# Mutational analysis of a nanobody against pyridoxamine 5'-phosphate oxidase

The site on pyridoxamine 5'-phosphate oxidase posed a problem of mixed chemistry. Aliphatic and aromatic side chains lay among serines and charged residues, so a binder had to cover nonpolar surface while leaving polar groups with either a partner or access to water.

Target sequence: MANSTIRQADILLRECTVMQVATLDIDTGFPNIVSLTPLKSHRSLKEILFYTDRDTTTIHNVLEKPVVAVYCFNELHHSSLLLRAKAVVLTAEEALPSFTENLNSFQKSLQYDRPVIIRCNPLTVKIRYNNDIEFSKLNEI

Starting nanobody (VHH): QLQLVESGGGLVQAGGSMRLSCAASRNIINYLVGWHRQAPGKQRELVAKILAVLTVYADSVKGRFTISRDNTKNTVYLQMNSLKVEDTAVYYCAAEDLQTDEEYWGQGTQVTVSS

Structure prediction before any mutation:
Amino acid sequence: MANSTIRQADILLRECTVMQVATLDIDTGFPNIVSLTPLKSHRSLKEILFYTDRDTTTIHNVLEKPVVAVYCFNELHHSSLLLRAKAVVLTAEEALPSFTENLNSFQKSLQYDRPVIIRCNPLTVKIRYNNDIEFSKLNEI
Amino acid sequence: QLQLVESGGGLVQAGGSMRLSCAASRNIINYLVGWHRQAPGKQRELVAKILAVLTVYADSVKGRFTISRDNTKNTVYLQMNSLKVEDTAVYYCAAEDLQTDEEYWGQGTQVTVSS
Repeated sequence: MANSTIRQADILLRECTVMQVATLDIDTGFPNIVSLTPLKSHRSLKEILFYTDRDTTTIHNVLEKPVVAVYCFNELHHSSLLLRAKAVVLTAEEALPSFTENLNSFQKSLQYDRPVIIRCNPLTVKIRYNNDIEFSKLNEI
Repeated sequence: QLQLVESGGGLVQAGGSMRLSCAASRNIINYLVGWHRQAPGKQRELVAKILAVLTVYADSVKGRFTISRDNTKNTVYLQMNSLKVEDTAVYYCAAEDLQTDEEYWGQGTQVTVSS
């Protein structure tokens, strides 16, 4: 059961080229949600690296409270994936040497002034697939 | 393989509007899709890209052009408003599979903006 859930979640995750990332806005007490793009080379249930700009509410929130939710709706399969993860803000060099070589062509077009990486390490996964809802802890993968 | 067919080009007066369409032979939900253009004697340049809900525009077209998509029709659109003579070019639709880096290109549609 858990292995089937994890295998299916990995498939769904690999198909998500844009994901919604929710953070806790300490200053207002409301959640904050933005669309972010993961690096192709690091998009797995163990680790997801998101490419973004340092001068954003998202980064401020992660620095204050290092947890996120990551959501993706897969229109092709009418399915969804929700992760709860620990998060760390890294400079691009801290995350991947020469990370610019790992950007896809969309990411290269973004031209962020102060690029950074959010490293997310998922702790739990919940998927909706074929009208079924499945949940798993990931701390043992 | 993925086939892309552009349509909607033609002659338009400066200040006018035109919408280009890029029809795909199969589902393009997970593709990076964009419009590029090439004027005579110039290099091909990016006009706009769309990836899911995210968009990027060339500075020269911001505020005037809008890229959008209709996944039920496997089609991507470029709405071009406030057209200038400088927008005259052959416009190409391109799609990239970001997992494999494979690119697919249409044959282009001519847009001519007269003064």

The structures and binding outcomes described here were all computed, not measured. Residues were numbered sequentially along each chain, without an antibody numbering scheme.

Initially, the binder's CDR1 lay against target E75, L76, S105 and F106, while CDR2 covered V18, S35 and F106 and hydrogen-bonded to S105 and S109. CDR3 reached target R14, K40, N104 and S105. Each step mutated the incumbent, the best binder so far, and was judged against it.

## Step 1: Q99→N

Predicted affinity increased following Q99→N in CDR3, and the variant became the incumbent. Glutamine had hydrogen-bonded to the backbone of target R14. Asparagine instead bonded to target R43 and made a backbone hydrogen bond to K40. The shorter amide apparently fitted these basic neighbours better.

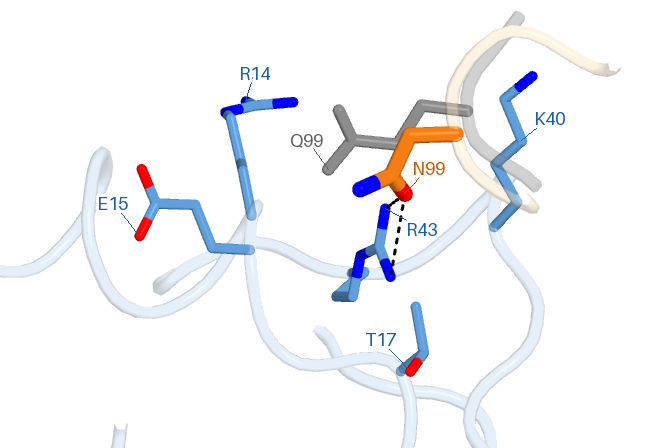
Q99→N, with the old side chain in gray, the new one in orange, and target R14, E15, T17, K40 and R43 in blue. Dashes in these pictures mark polar contacts in a single prediction; the description keeps to bonds found in a majority of the models.

## Step 2: L32→G

After L32→G in CDR1, modelled affinity was greatly reduced. Leucine had rested against target S105 and F106, whereas glycine held no lasting contact. Binder K49 and V56 gained contacts that evidently did not compensate, and N99 lost its bond to target K40. Removing the side chain probably left a gap beside the aromatic ring.

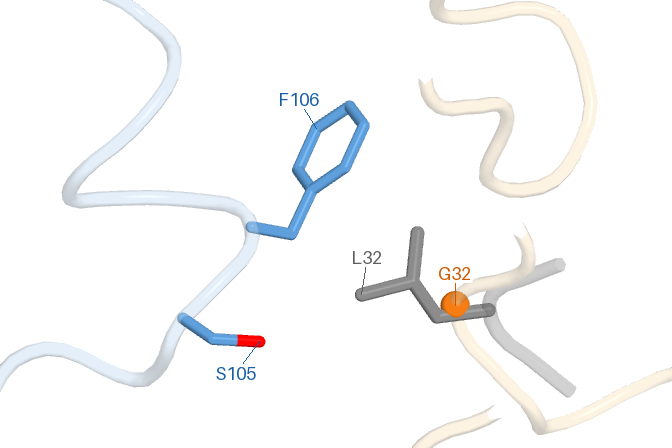
L32→G beside target S105 and F106.

## Step 3: E96→M and L98→I

For the CDR3 pair E96→M and L98→I, predicted binding moved sharply downward. Glutamate had hydrogen-bonded to target S105, and leucine had lain against T17 and N104. The variant could not be placed reliably, so its contacts offered no explanation and neither mutation could be singled out.

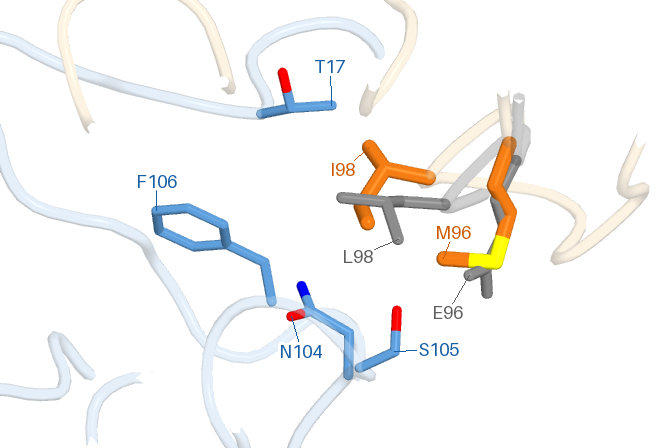
E96→M and L98→I with target T17, N104, S105 and F106.

## Step 4: N27→T and D97→N

The model suggested that N27→T in CDR1 with D97→N in CDR3 enhanced recognition of the target, and both were carried forward. Threonine only grazed target L76, against which asparagine had packed, and position 97 had no stable contact in either form. The contacts did not explain the gain.

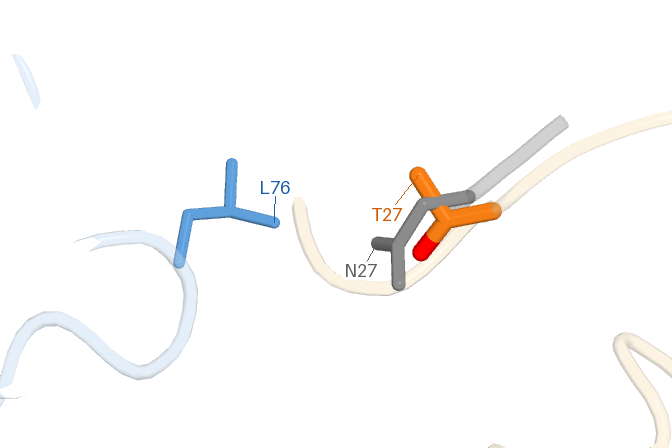
N27→T beside target L76.

## Step 5: L54→W

Relative to the incumbent, computed affinity decreased steeply following L54→W in CDR2. Leucine had fitted among target V18, S35 and F106, but the tryptophan variant had no dependable binding mode. The indole may have been too large for that space.

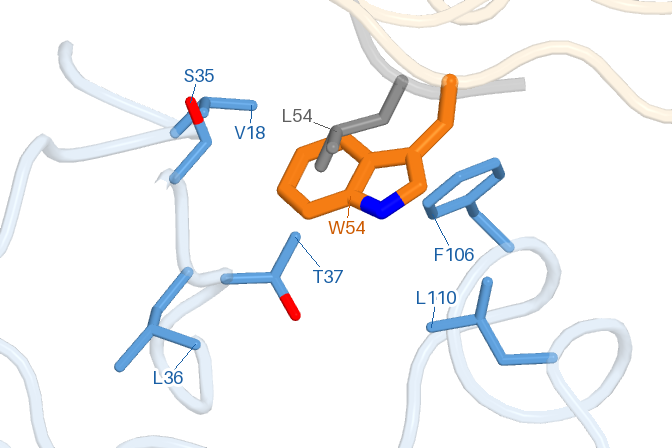
L54→W among target residues including V18, S35 and F106.

## Step 6: N97→D and N99→L

Expected affinity was reduced after N97→D and N99→L in CDR3. Position 97 still made no steady contact. Leucine 99 lay against target E15, giving up the bonds to K40 and R43. A hydrocarbon plausibly suited this charged patch poorly, although the restored aspartate may also have contributed.

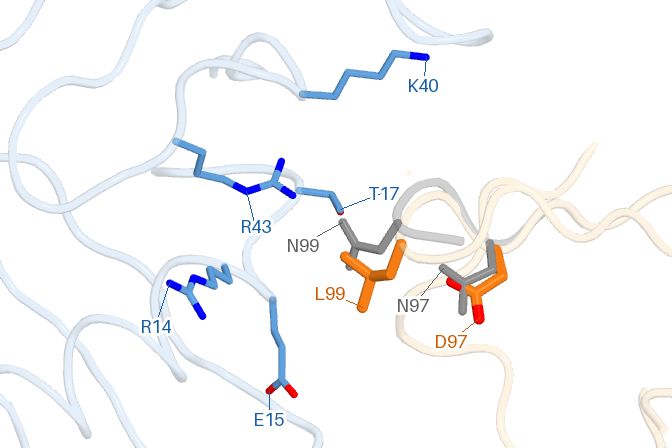
N97→D and N99→L near target E15, K40 and R43.

## Step 7: L51→F

With L51→F in CDR2, the direction of predicted binding was strongly downward. Leucine had touched both target V18 and F106, and no trustworthy arrangement emerged with phenylalanine. Since both residues are hydrophobic, the size or rigidity of the ring was the likelier difficulty.

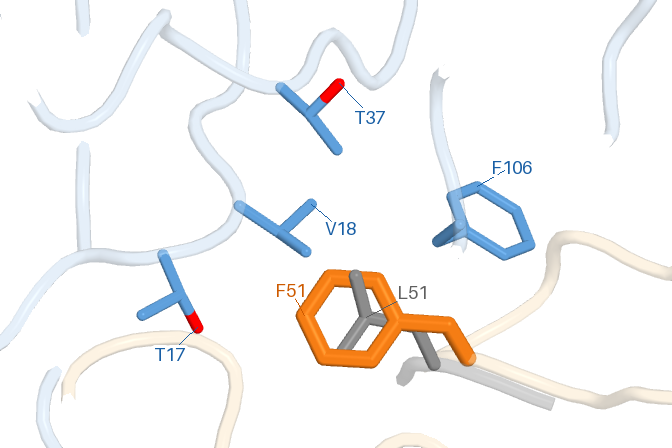
L51→F with target T17, V18, T37 and F106.

## Step 8: L32→A and V53→G

Modelling indicated that L32→A in CDR1 with V53→G in CDR2 hindered recognition. Alanine still reached target F106 but no longer S105, and glycine lost valine's faint contact with S35. Binder K49 gained contact with target F106 but lost its bond to S109. The result was consistent with a need for more side chain at position 32, though it did not separate the two mutations.

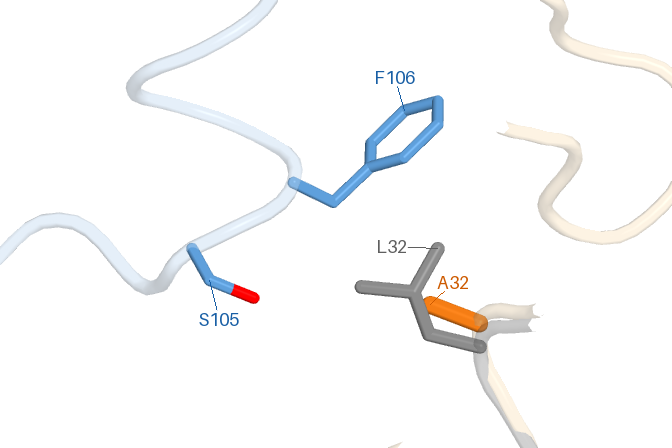
L32→A beside target S105 and F106.

## Step 9: V56→Q

Predicted affinity fell far below the incumbent's following V56→Q in CDR2. Valine had packed against target F106 and S109. Glutamine kept S109 and hydrogen-bonded to its backbone, but left F106. The added bond apparently could not repay the loss of nonpolar contact with the ring.

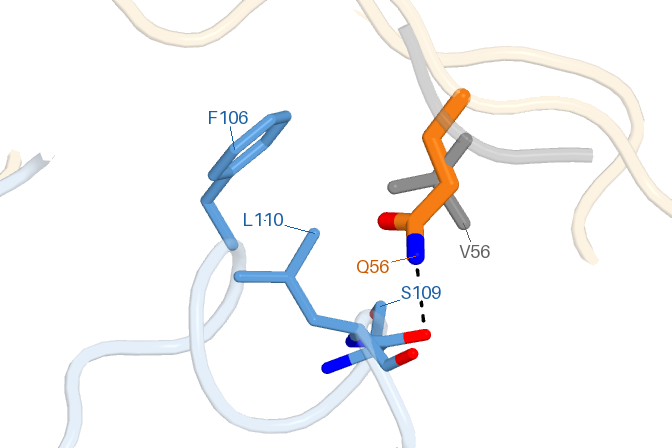
V56→Q with target F106, S109 and L110.

## Step 10: E96→L and T100→Q

After E96→L and T100→Q in CDR3, computed affinity was lower. Leucine merely brushed target S105, to which glutamate had hydrogen-bonded, while binder K49 gained a bond to that serine. Position 100 stayed in marginal contact with target K40. Loss of the glutamate bond was a plausible cause, but was not tested alone.

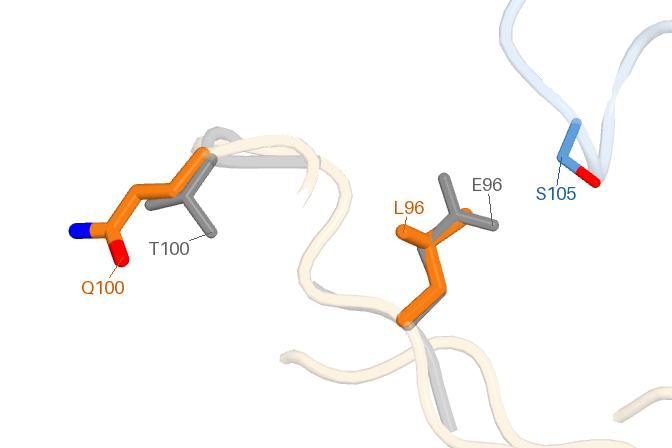
E96→L and T100→Q with target S105.

## Step 11: L32→F and L54→W

Combining L32→F in CDR1 with L54→W in CDR2 sent predicted binding sharply downward. Phenylalanine preserved the contacts with target S105 and F106, and tryptophan added L36, T37 and L110 to leucine's partners. However, binder K49 lost its bonds to target S105 and S109, and binder V56 lost contact with F106. The larger rings may have gained surface by displacing their neighbours.

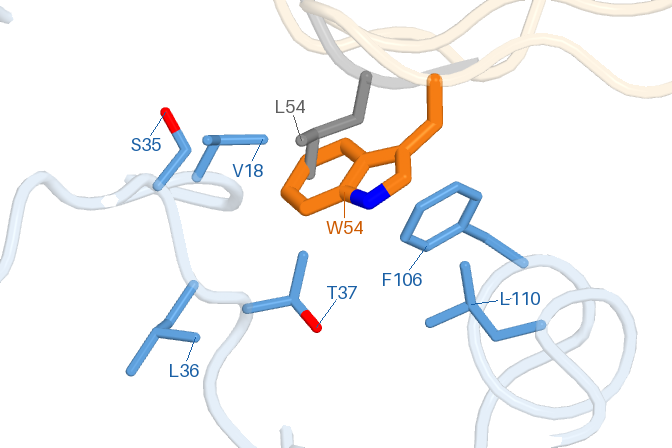
L54→W with target V18, S35, L36, T37, F106 and L110.

## Step 12: Y31→L and K49→N

According to the model, Y31→L in CDR1 with K49→N in CDR2 enhanced recognition, and this variant became the incumbent. Position 31 had no persistent contact before or after. At position 49, lysine's hydrogen bonds to target S109 and the S105 backbone gave way to asparagine packing against F106. A short, neutral residue may have been easier to bury there, although the contribution of Y31→L remained unknown.

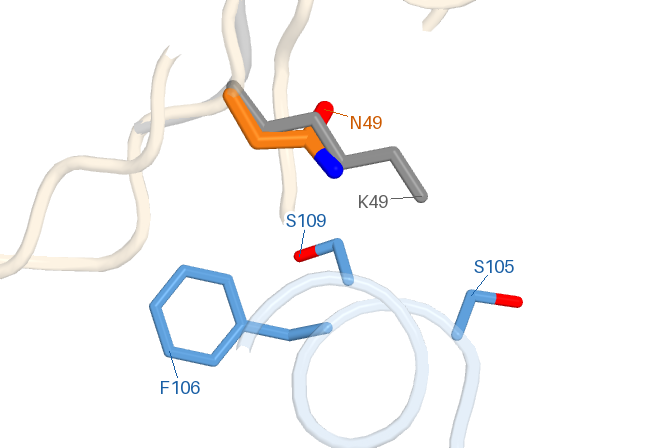
K49→N beside target S105, F106 and S109.

## Step 13: V53→S

Predicted affinity was roughly maintained following V53→S in CDR2, and the incumbent was retained. Both residues only skimmed target S35, suggesting that polarity mattered little at so peripheral a position.

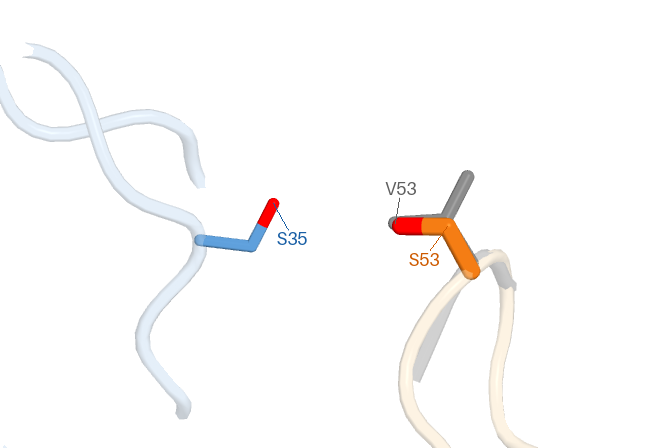
V53→S beside target S35.

## Step 14: V56→D and N99→F

Modelled affinity was much reduced after V56→D in CDR2 and N99→F in CDR3. Of valine's target partners, F106, S109 and L110, aspartate kept only the last. Phenylalanine spread over target R14, E15, T17 and R43 without asparagine's hydrogen bonds. Binder D101 also lost its salt bridge to target K40, and binder I29 its contact with L76. Either a charge beside nonpolar surface or a ring among charges could have been costly.

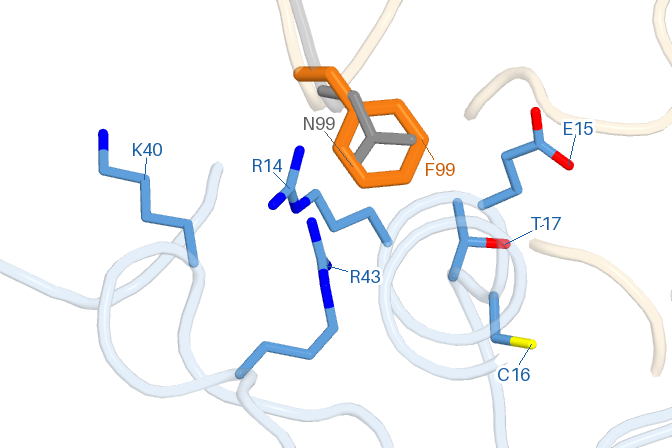
N99→F near target R14, E15, T17, K40 and R43.

## Step 15: T27→Y and L98→Q

For T27→Y in CDR1 with L98→Q in CDR3, computed binding shifted far downward. Tyrosine lost threonine's slight contact with target L76, while glutamine stayed against N104 and hydrogen-bonded to it and to S105. Elsewhere, binder N30 left target L76, and binder N99 lost its bond to K40. The new bonds may not have offset these losses and the cost of desolvating an amide, but neither mutation was isolated.

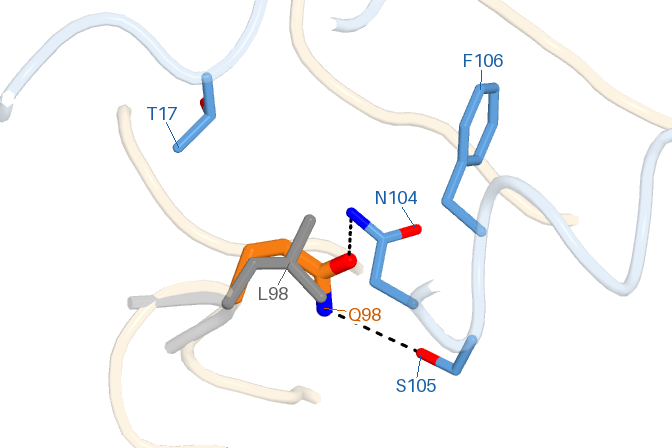
L98→Q with target T17, N104, S105 and F106.

## Step 16: L54→V

The model suggested that L54→V in CDR2 hindered recognition. Valine retained target F106 but no longer reached V18 or S35. Taken with the tryptophan variants, this implied a space that leucine matched better than a shorter or a much bulkier residue.

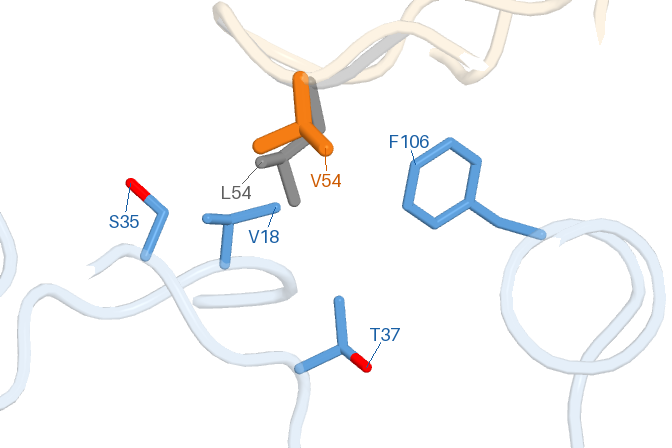
L54→V among target V18, S35, T37 and F106.

## Step 17: N49→K and N99→L

Against the incumbent, predicted affinity decreased following N49→K in CDR2 and N99→L in CDR3. Lysine traded contact with target F106 for its former bonds to S105 and S109. Leucine lost the bonds to target K40 and R43, making only glancing contact with R14, E15, T17 and R43, and the salt bridge from binder D101 disappeared. The weakened polar network was a plausible cause, though the lysine may have shared responsibility.

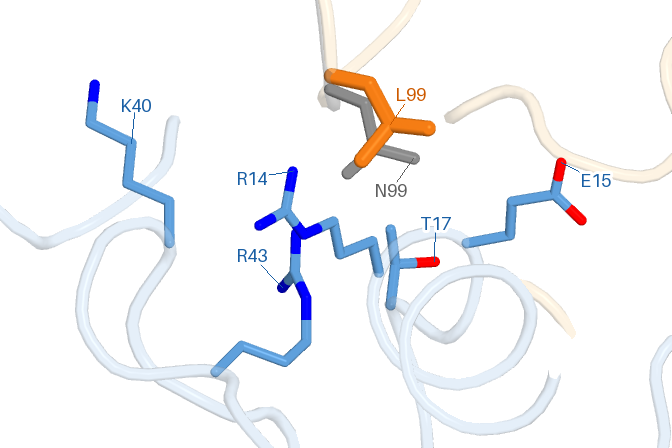
N99→L near target R14, E15, T17, K40 and R43.

## Step 18: N30→G

After N30→G in CDR1, expected affinity was essentially unchanged, and the mutation was not kept. Asparagine had rested on target L76, whereas glycine lightly touched T17. The asparagine contact therefore seemed dispensable.

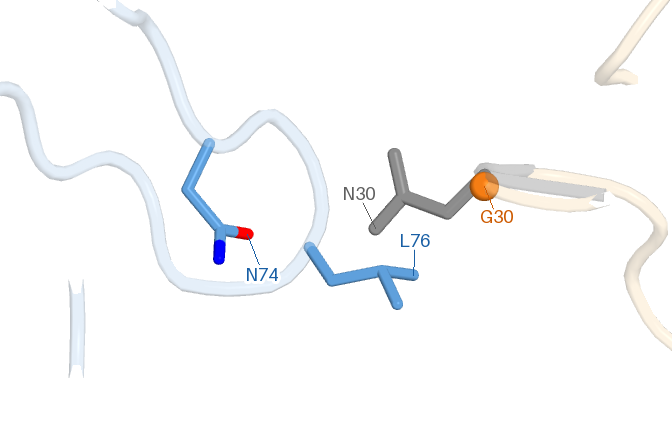
N30→G with target N74 and L76.

## The design carrying N27→T, Y31→L, K49→N, D97→N and Q99→N

The best design was the incumbent from step 12. Its interface was modelled with confidence, and it was predicted to bind far better than the starting nanobody.

Final sequence: QLQLVESGGGLVQAGGSMRLSCAASRTIINLLVGWHRQAPGKQRELVANILAVLTVYADSVKGRFTISRDNTKNTVYLQMNSLKVEDTAVYYCAAENLNTDEEYWGQGTQVTVSS

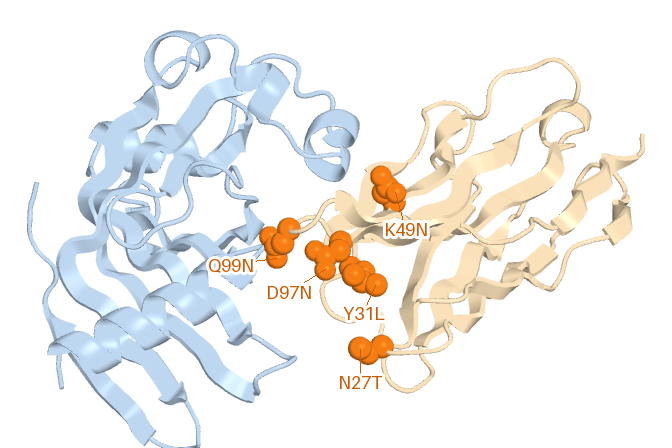
The final complex, with the target in pale blue, the binder in pale orange and the side chains that differ from the start as orange spheres.

The predictions favored moderately sized aliphatic side chains around target F106 and V18: leucines at binder positions 32, 51 and 54, and valine at 56. Asparagine at 49 joined this cluster, although its benefit was seen only alongside Y31→L. At target K40 and R43, the favored arrangement was polar, with binder N99 supplying hydrogen bonds and D101 a salt bridge. Binder E96 and L98 appeared worth keeping against target S105 and N104, on the evidence of paired mutations only. Binder positions 30 and 53 each tolerated a smaller residue.

The predictions disfavored designs with aromatic residues at binder positions 51 or 54, shorter side chains at 32 or 54, polar or charged residues at 56, or hydrophobic residues at 99. Additional contacts and hydrogen bonds did not rescue a design when they came at the expense of the close fit around target F106.